The starting design was an antibody Fv set against an antibiotic biosynthesis monooxygenase from Gemmatimonadota, or possibly one domain of it.

Target sequence: MPRTLTMSRVRVRAGAEGDYLAAIRELAALHEARGRHLWVFRGAGRPGRFLECSESRDADTHRTVAPATDGERRLEARIRAVAEYEPEAWDLWEEVRSES

Starting Fv: VH: DVQLQESGPSLVKPSQTLSLTCSVTGDSVSYRAWSWIRKFPGNRLEYMGYVNVYDYTAYNPSLKSRISITRDTSKNQYYLDLNSVTTEDTATYYCANNSLYYWGQGTLVTVSA VL: DIVLTQSPATLSVTPGNSVSLSCRASQSLDDRLHWYQQKSHESPRLLIKYATTLESGIPSRFSGSGSGTDFTLSINSVETEDFGMYFCQQAYIELLTFGGGTKLEIK

Computed backbone of the complex, before any changes:
């Protein structure tokens, strides 16, 4: 099963980067229990622009079997209060490996 | 290839709930955000909302109290429920991925007494 | 909400001539503007994404230009299969909106 990745471009409201980063760090910690590893990158020279990269060992691990918890939903609402996700957010990508 | 197919009733009475199913093949409902769009008579398109991979939803404010979008990852389907319909809800309904690359063929729903 | 105003509402053209369709946004979208074609009894088809990027499989006679608030879809040498509705769509905020459409019809 190939390793998987989602990449989401995010625009954060002016003055709200601190709130965004605090909330996304909390969400990343909760996602670790599901086997998802989240990195957040700042857009170089582009204030308020971020790239979220979420990696899992395979597509089944990336897929949530259990429903989102109330805590996860509240964190997502906190993030959405200050950030806009582009429509391609959460589209799944699979690692391409060389064959041996 | 990714294919989406809408299904449900073609006729609904006023005040009832319009319920539609989108069946997805060639992709997993669990891998993306998925949306519903409708086209009114007269060719106006309206984006209705989406559900994402974490079951977070976002809805057009004009529909917020009446709309529900849900999914069933075990059936690879997602759904539209629109409550308390009127004749103004007569439209062709489309399912699509949220980037709007892949569209279903559309299903006409008429709201009529 | 973001309002997209398309003009003209109807455009009559003789095949072989070139046309331009306008979409104006109520606020800056940067390049988050897409163009769709919809023929009778078909689903919308993506033509141009991000204002200028031609979608795979779309003929090169289609092109897009503009950024910010003013966007143009151009069709060089219109062919008979090009007649139908054209919609612009903003992808700047998550509750997407469409323009009112331009009907391209044979003169």
């Amino acid at each position: 099963m190939p390793r998987t990745l989602t990449m989401s471009r995010v625009r954060v409201r002016a003055g709200a980067e601190g709130d965004y980063l605090a909330a996304i760090r909390e969400l990343a910690a909760l996602h670790e229990a599901r086997g998802r590893h989240l990195w957040v990158f700042r857009g170089a020279g582009r204030p308020g622009r971020f790239l979220e990269c979420s990696e899992s060992r395979d597509a089944d691990t990336h897929r949530t079997v259990a429903p989102a918890t109330d805590g996860e939903r509240r964190l997502e609402a906190r993030i959405r209060a200050v950030a806009e996700y582009e429509p391609e957010a959460w589209d799944l990508w699979e690692e391409v490996r060389s064959e041996s | 290839d990714v294919q989406l197919q809408e299904s449900g009733p073609s006729l609904v009475k006023p005040s009832q709930t319009l319920s539609l199913t989108c069946s997805v093949t060639g992709d997993s409902v669990s891998y993306r955000a998925w949306s519903w769009i409708r086209k009114f008579p007269g060719n106006r398109l309206e984006y209705m909302g989406y559900v994402n991979v974490y079951d977070y939803t976002a809805y057009n404010p004009s529909l917020k109290s009446r709309i529900s979008i849900t999914r069933d990852t075990s059936k690879n389907q997602y759904y539209l429920d629109l409550n308390s319909v009127t004749t103004e809800d007569t439209a062709t309904y489309y399912c699509a991925n949220n980037s709007l690359y892949y569209w279903g063929q559309g299903t006409l729903v008429t709201v009529s007494a | 909400d973001i309002v997209l105003t398309q003009s003209p509402a109807t455009l009559s053209v003789t095949p072989g001539n070139s046309v331009s369709l306008s979409c104006r946004a109520s606020q800056s979208l940067d390049d988050r503007l897409h163009w769709y074609q919809q023929k009778s009894h078909e689903s919308p088809r993506l033509l141009i994404k991000y204002a200028t990027t031609l979608e795979s499989g779309i003929p090169s006679r289609f092109s897009g230009s503009g950024s910010g608030t003013d966007f143009t879809l151009s069709i060089n040498s219109v062919e008979t299969e090009d007649f139908g509705m054209y919609f612009c769509q903003q992808a700047y905020i998550e509750l997407l909106t469409f323009g009112g459409g331009t009907k391209l019809e044979i003169k």

Numbering is sequential along each chain; binder residues are marked VH or VL, and all others belong to the target. Nothing was measured experimentally: every structure was predicted, and every effect was judged from the modelled interface.

The Fv lay along the target's C-terminal stretch, with VH CDR-H1 on D91 and L92, VH CDR-H2 on W90 and nearby helices, and VL CDR-L3 on R11, E84 and P87. Each mutant was made from, and compared with, the best design so far, termed the template.

The first mutant combined VH Y31I, at a tyrosine packed on L92, with VL R32K, at an arginine salt-bridged to E86 but close to R49. The modelled interface deteriorated. No reliable pose emerged, so the contacts could not explain why.

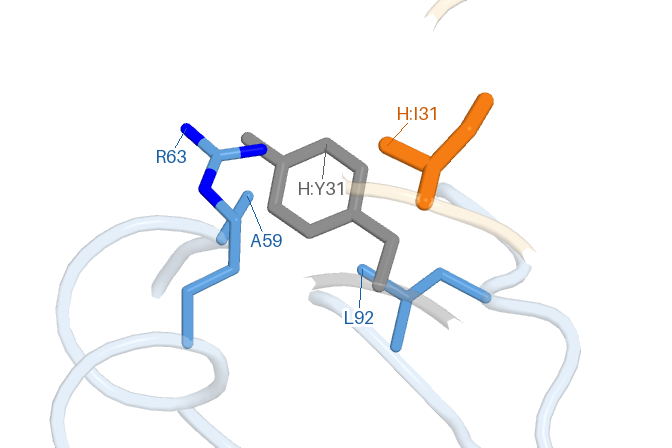
VH Y31I near A59, R63 and L92, with the old side chain gray, the new one orange and target residues blue. The close-ups each come from a single predicted structure, whose polar contacts are dashed; only those that persist from model to model count as bonds in the text.

VH S30Y, Y31N and S99P and VL Y92L replaced residues resting on R63, L92, E88 and R11, respectively. This mutant was much less likely to bind, by the model, and had no dependable placement. Lost aromatic surface or a proline-stiffened CDR-H3 may have contributed.

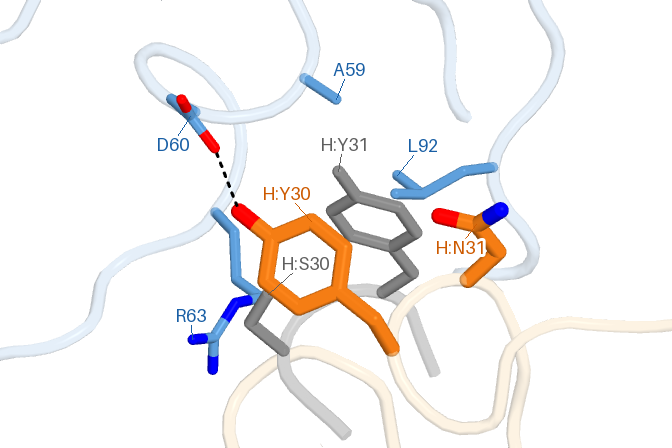
VH Y31N and S30Y near A59, D60, R63 and L92.

VL R32S, Y50I and A91V altered the salt bridge to E86, a hydrogen bond to E88 and a small contact with P87. The set was computed to be unfavorable, and the pose became uncertain. Neither serine nor isoleucine could plausibly reproduce the original polar contacts with this acidic loop.

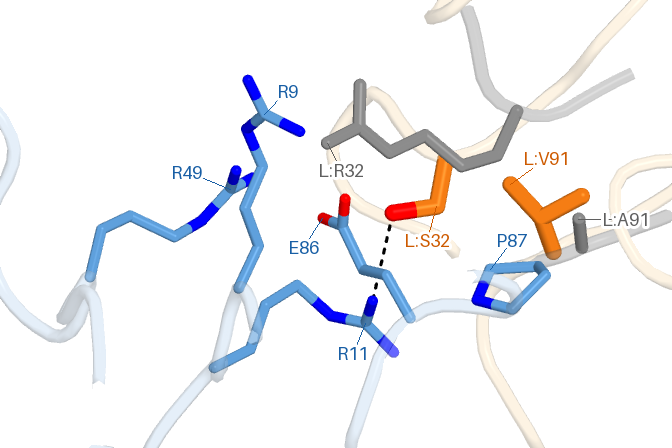
VL R32S and A91V near R11, R49, E86 and P87.

VH Y50D and Y56R changed tyrosines that met R80, VH Y54F one lying on H31, R36 and E76, and VL L96T a leucine grazing P87. Together they were predicted to weaken binding greatly. The model could not place the Fv with confidence; putting an arginine beside R80 was one possible liability.

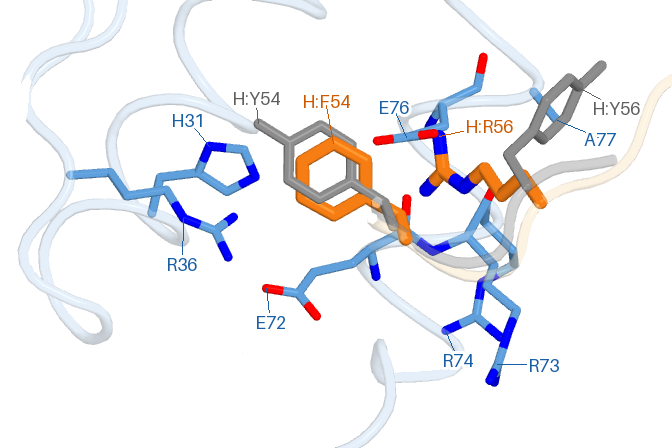
VH Y54F and Y56R overlaid on the template pose, near H31, R36, E72 and E76.

VH Y31H, VH Y54L and VL Y92W exchanged the tyrosines on L92, on H31, R36 and E76, and on R11. These mutations were expected to hurt. With no trustworthy pose and all three patches altered, the cause remained open.

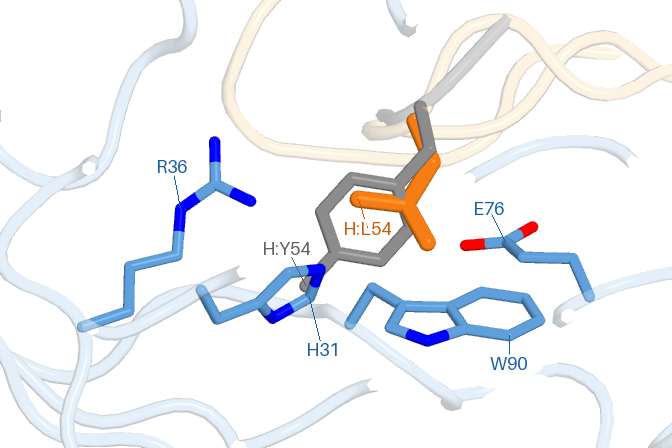
VH Y54L overlaid on the template pose, near H31, R36, E76 and W90.

In the next mutant, VH S30G removed a side chain on R63, and VH A58S changed one without a steady contact. VL Y92F altered the ring on R11, while VL E94M replaced a glutamate paired with R80 but close to E84. The modelled interface improved, and this became the template. VL M94 packed on R80 and P87, and VL F92 kept both its packing and its backbone hydrogen bond with R11. VH G30 and S58 only brushed R63 and R80. Elsewhere, VH Y54 gained a hydrogen bond to T6, and VH R32 traded its D91 salt bridge for a bond to the L92 backbone. Relief of repulsion from E84 may have helped, although no mutation was isolated.

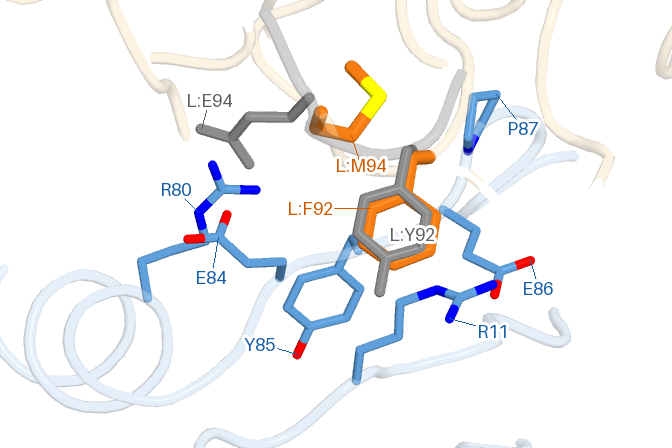
VL E94M and Y92F near R11, R80, E84 and P87.

VH N98Y and S99E changed CDR-H3 residues that lightly touched A89 and W90, and P87 and E88, respectively; VL R32K shortened the side chain paired with E86 and close to R11. The combination was computed to be strongly unfavorable. The pose shifted, leaving VH Y98 on P87 and E88 and both VH E99 and VL K32 without steady partners. VH Y50 lost its packing on W90, and VH Y54 its bond to T6. The loop may have been unable to accommodate both larger residues in this setting.

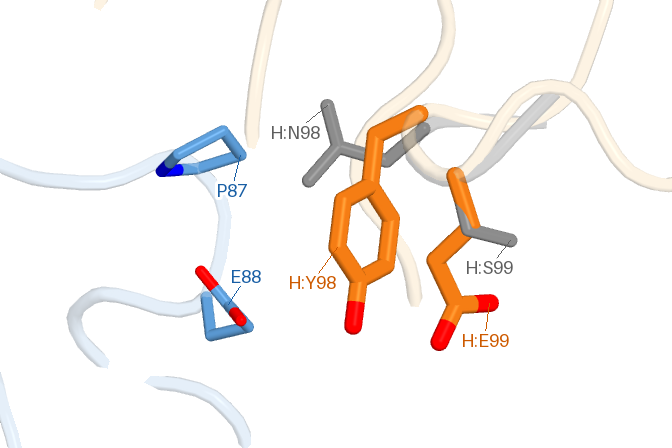
VH N98Y and S99E near P87 and E88, with the old binder overlaid on the new pose.

VH N98Y and VL R32K were then combined with VH Y54F, at a tyrosine that hydrogen-bonded to T6 and H62 and packed among H31, R36, H62 and W90. This mutant was more likely to bind, by the model, and was carried forward. VH F54 retained the packing and made a backbone hydrogen bond with T64. VH Y98 lay against Y85, P87, A89 and W90 and bonded to the Y85 backbone, while VH R32 regained its salt bridge. VL K32 lost the pairing with E86 and sat near R49. The tyrosine probably filled space that asparagine had left empty, but the preceding mutant showed that its benefit depended on context.

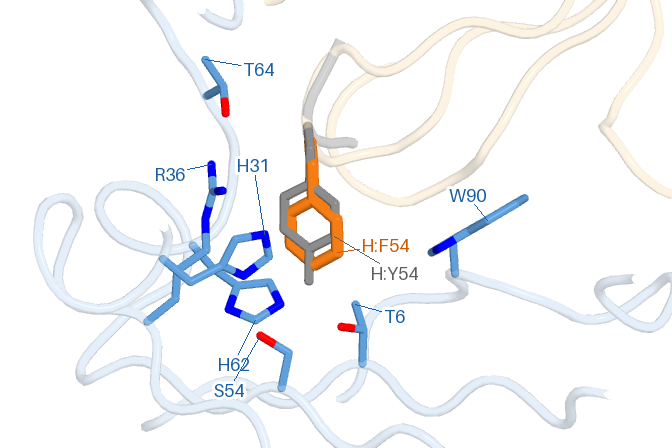
VH Y54F near T6, H31, R36, H62, T64 and W90.

VH Y31W, F54W and D55W placed tryptophans at the contacts with L92, with the H31 and W90 pocket, and with T64 and the A68 backbone. VH Y98N withdrew the ring from Y85 and W90. The mutations were predicted to weaken binding. The tryptophans reached further, to A59, S54, A66 and P67, but VH N98 made only a hydrogen bond to the P87 backbone. Added bulk apparently did not make up for the lost CDR-H3 packing.

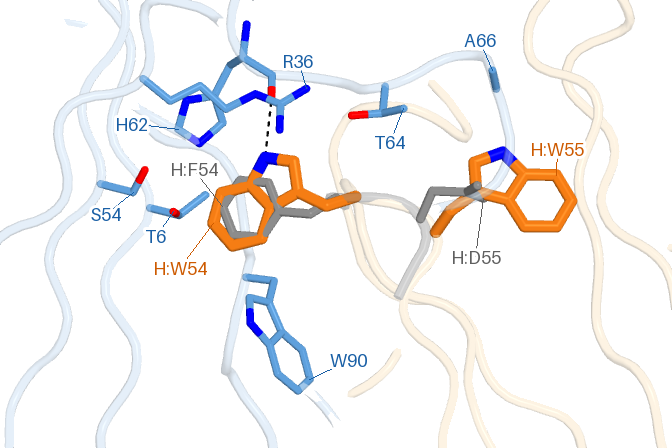
VH F54W and D55W near R36, S54, H62, T64, A66 and W90.

VH Y56H changed a tyrosine now bonded to H31 and packed on L27, A68, E72 and E76. It was joined by VH Y98W, at the Y85 contact, and VL F92L, whose backbone met R11. The modelled interface deteriorated sharply, leaving no credible pose. Both tyrosine hydroxyls were gone, which may have mattered more than retaining rings.

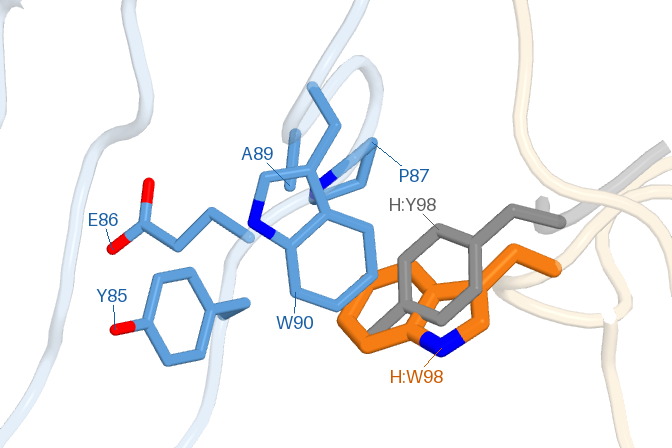
VH Y98W near Y85, P87, A89 and W90.

VH F54D put a carboxylate in place of the ring among H31, R36, H62 and W90, and VH S99L enlarged the residue on P87. The pair was expected to hurt badly. Although no firm pose was obtained, aspartate would offer little packing and be costly to bury, even near R36.

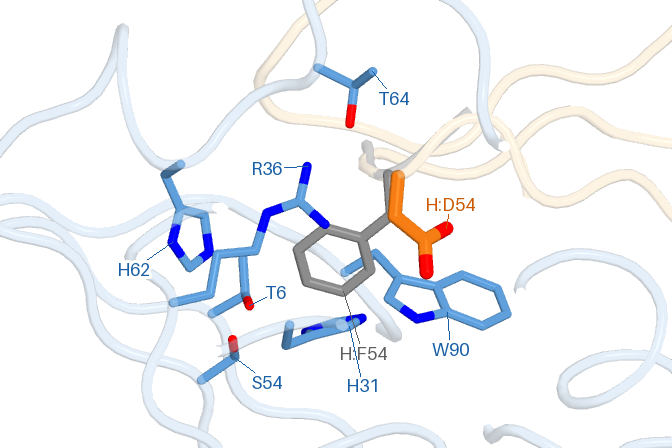
VH F54D overlaid on the template pose, near H31, R36, H62 and W90.

VH D55G removed the side chain at the contact with T64 and A68, and VH S99E lengthened the one on P87. This pair was predicted to strengthen binding and became the new template. VH G55 had no steady contact, whereas VH E99 stayed on P87 and hydrogen-bonded to the E88 backbone, despite lying near D91. VH Y56 gained a bond to R36. Glycine may have let CDR-H2 settle, and glutamate, earlier left without a partner, may have needed the pose established since then.

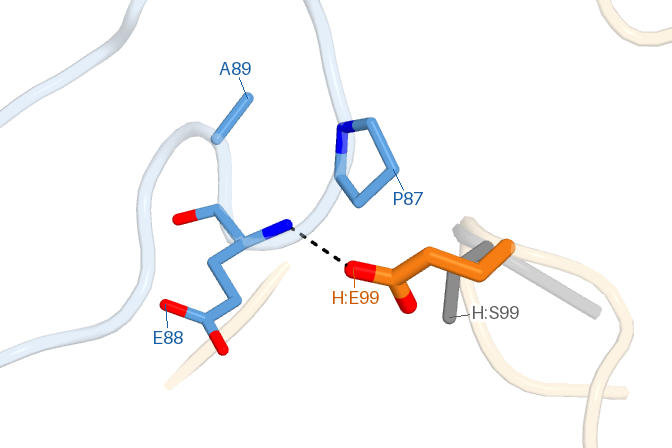
VH S99E near P87, E88 and A89.

VH Y56K replaced the tyrosine bonded to H31, R36 and E72, and VH Y98Q the one bonded to the Y85 backbone and resting on W90. By the model, the mutant was far less likely to bind, and its placement was unresolved. Flexible polar side chains were presumably poor substitutes for rings that both packed and hydrogen-bonded.

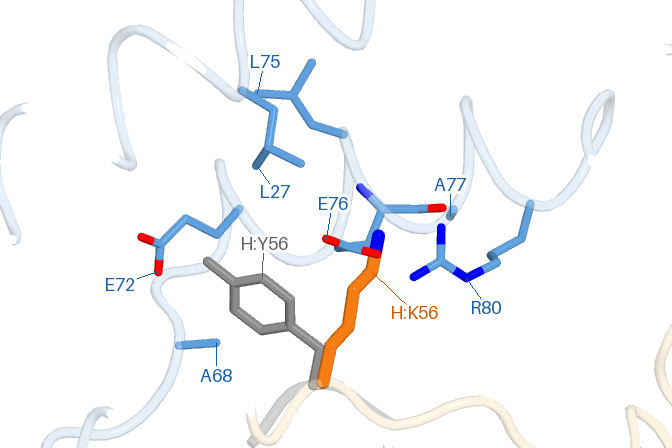
VH Y56K overlaid on the template pose, near L27, A68, E72 and E76.

VH G30S, Y98N and E99S restored starting residues at the light contact with R63 and L92, at Y85 and W90, and at P87 and E88. The reversions were computed to be highly unfavorable. VH S30 packed on R63 and VH S99 on P87, but VH N98 only skimmed the target. The bonds to the Y85 and E88 backbones disappeared, as did that from VH Y56 to R36, suggesting that CDR-H3 helped hold the wider interface in place.

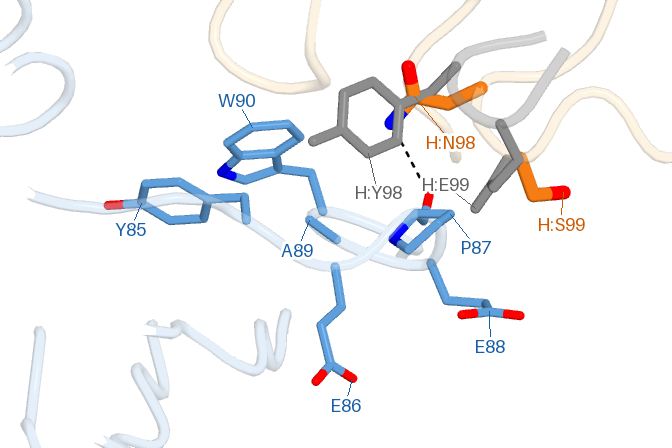
VH Y98N and E99S near Y85, P87, E88 and W90.

VL I93Y and M94Y introduced rings where isoleucine packed on E84 and the methionine backbone bonded to it. They were expected to hurt. VL Y94 preserved the backbone bond, but VL Y93 made only glancing contact with R13 and E84, and VH Y56 lost its bond to H31. The larger residues seemed to find little extra surface to cover.

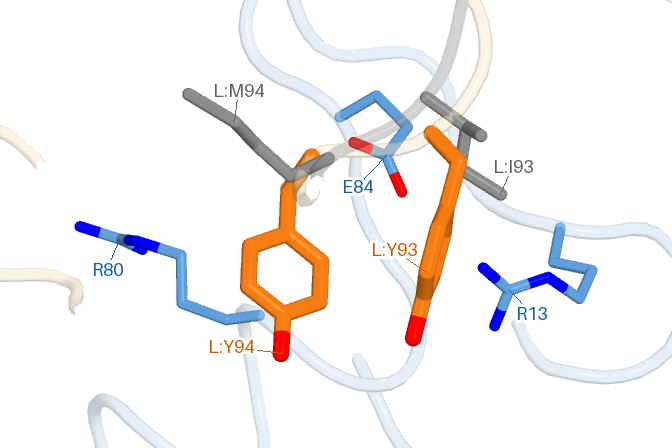
VL M94Y and I93Y near R13, R80 and E84.

VH F54Y returned a hydroxyl to the pocket of H31, R36, S54, H62 and W90, while VH E99R reversed the charge beside P87, E88 and D91. Binding was predicted to weaken markedly. VH Y54 bonded to T6 and S54, but VH R99 merely packed on P87, with no salt bridge to the nearby acids. The bonds from VH Y50 to R80 and VH Y56 to R36 were lost as well, so the new ones probably came at the expense of overall fit.

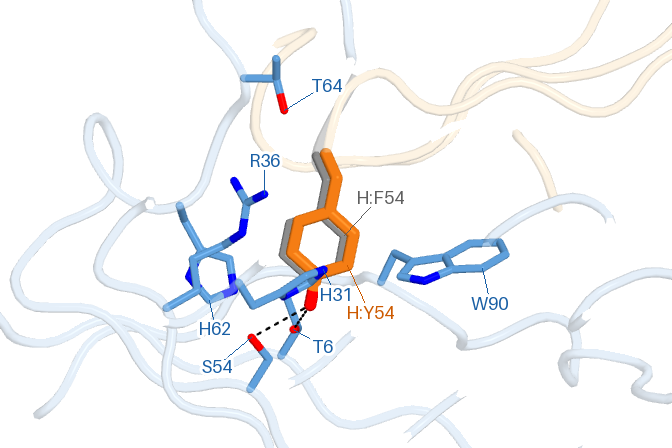
VH F54Y near T6, H31, R36, S54, H62 and W90.

VH N52H, F54L and Y56F altered the contact with W90, the ring in the adjoining pocket and the hydrogen bonds to H31, R36 and E72; VL I93P changed the residue on E84. The modelled interface deteriorated severely, and no convincing pose remained. Loss of the VH Y56 hydroxyl was one candidate cause among several.

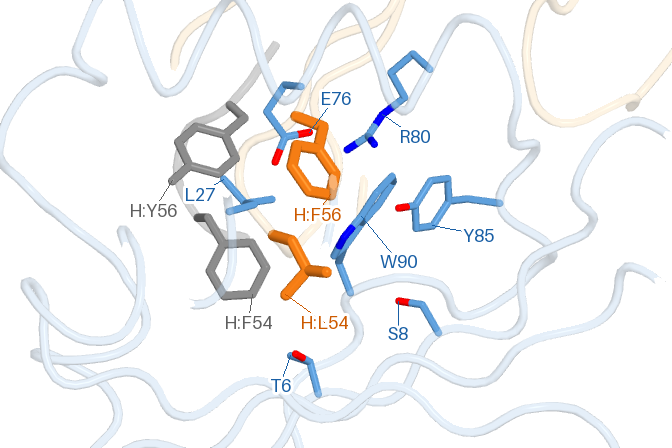
VH Y56F and F54L overlaid on the template pose, near L27, E76, R80 and W90.

VH F54Y, at the same pocket, was also paired with VH E99N, which shortened and neutralized the side chain bonded to the E88 backbone. This mutant was much less likely to bind, by the model. VH Y54 again bonded to T6 and S54, but VH N99 scarcely reached P87 and E88, and VL M94 lost its bond to E84. Either the added hydroxyl or the missing glutamate could have been responsible.

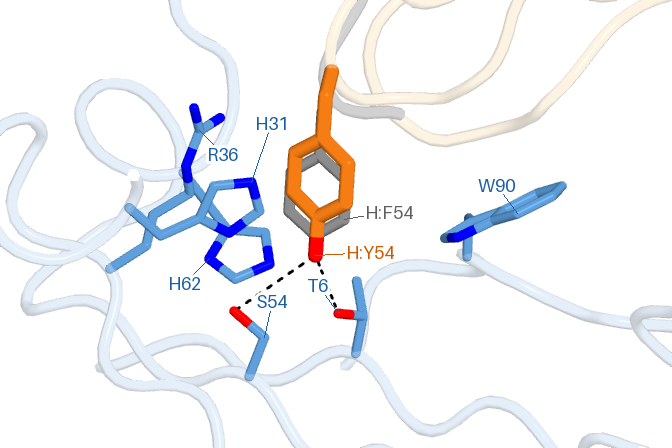
VH F54Y near T6, H31, R36, S54, H62 and W90.

The best design overall was therefore the template formed by adding VH D55G and S99E. It also carried VH S30G, Y54F, A58S and N98Y and VL R32K, Y92F and E94M. Its interface was predicted with confidence, and it was far more likely to bind than the starting Fv, by the model.

Final Fv: VH: DVQLQESGPSLVKPSQTLSLTCSVTGDSVGYRAWSWIRKFPGNRLEYMGYVNVFGYTSYNPSLKSRISITRDTSKNQYYLDLNSVTTEDTATYYCANYELYYWGQGTLVTVSA VL: DIVLTQSPATLSVTPGNSVSLSCRASQSLDDKLHWYQQKSHESPRLLIKYATTLESGIPSRFSGSGSGTDFTLSINSVETEDFGMYFCQQAFIMLLTFGGGTKLEIK

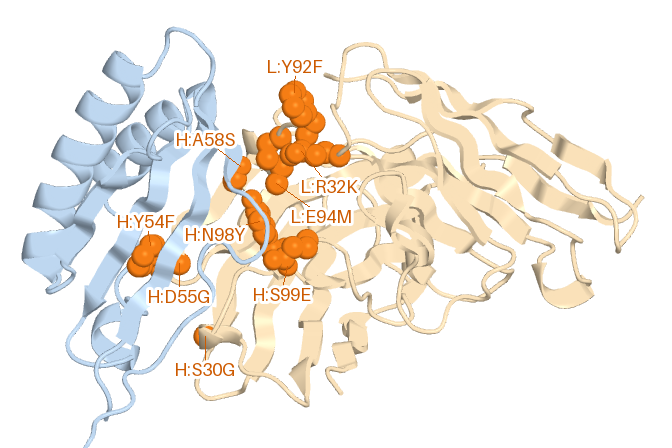
The final complex, with the target pale blue, the binder pale orange and side chains that differ from the start as orange spheres.

The predictions favored a binder that surrounded W90 and followed the target backbone from E84 to L92, although the mutations always came in groups and individual preferences remain inferences. In CDR-H2, they favored phenylalanine at VH 54 for the pocket of H31, R36, H62 and W90, glycine at VH 55, and tyrosines at VH 50 and 56 to bond with R80 and with H31, R36 and E72. In CDR-H3, tyrosine at VH 98 and glutamate at VH 99 supplied packing and hydrogen bonds to the Y85 and E88 backbones. VH Y31 on L92 and VH R32 paired with D91 held one edge. The other was best served by a ring at VL 92 against R11 and uncharged aliphatic residues at VL 93 and 94 beside E84. The predictions disfavored combinations that replaced the key tyrosines, put charge in the VH 54 pocket, introduced prolines into the contacting loops, or added bulk merely to touch more of the target.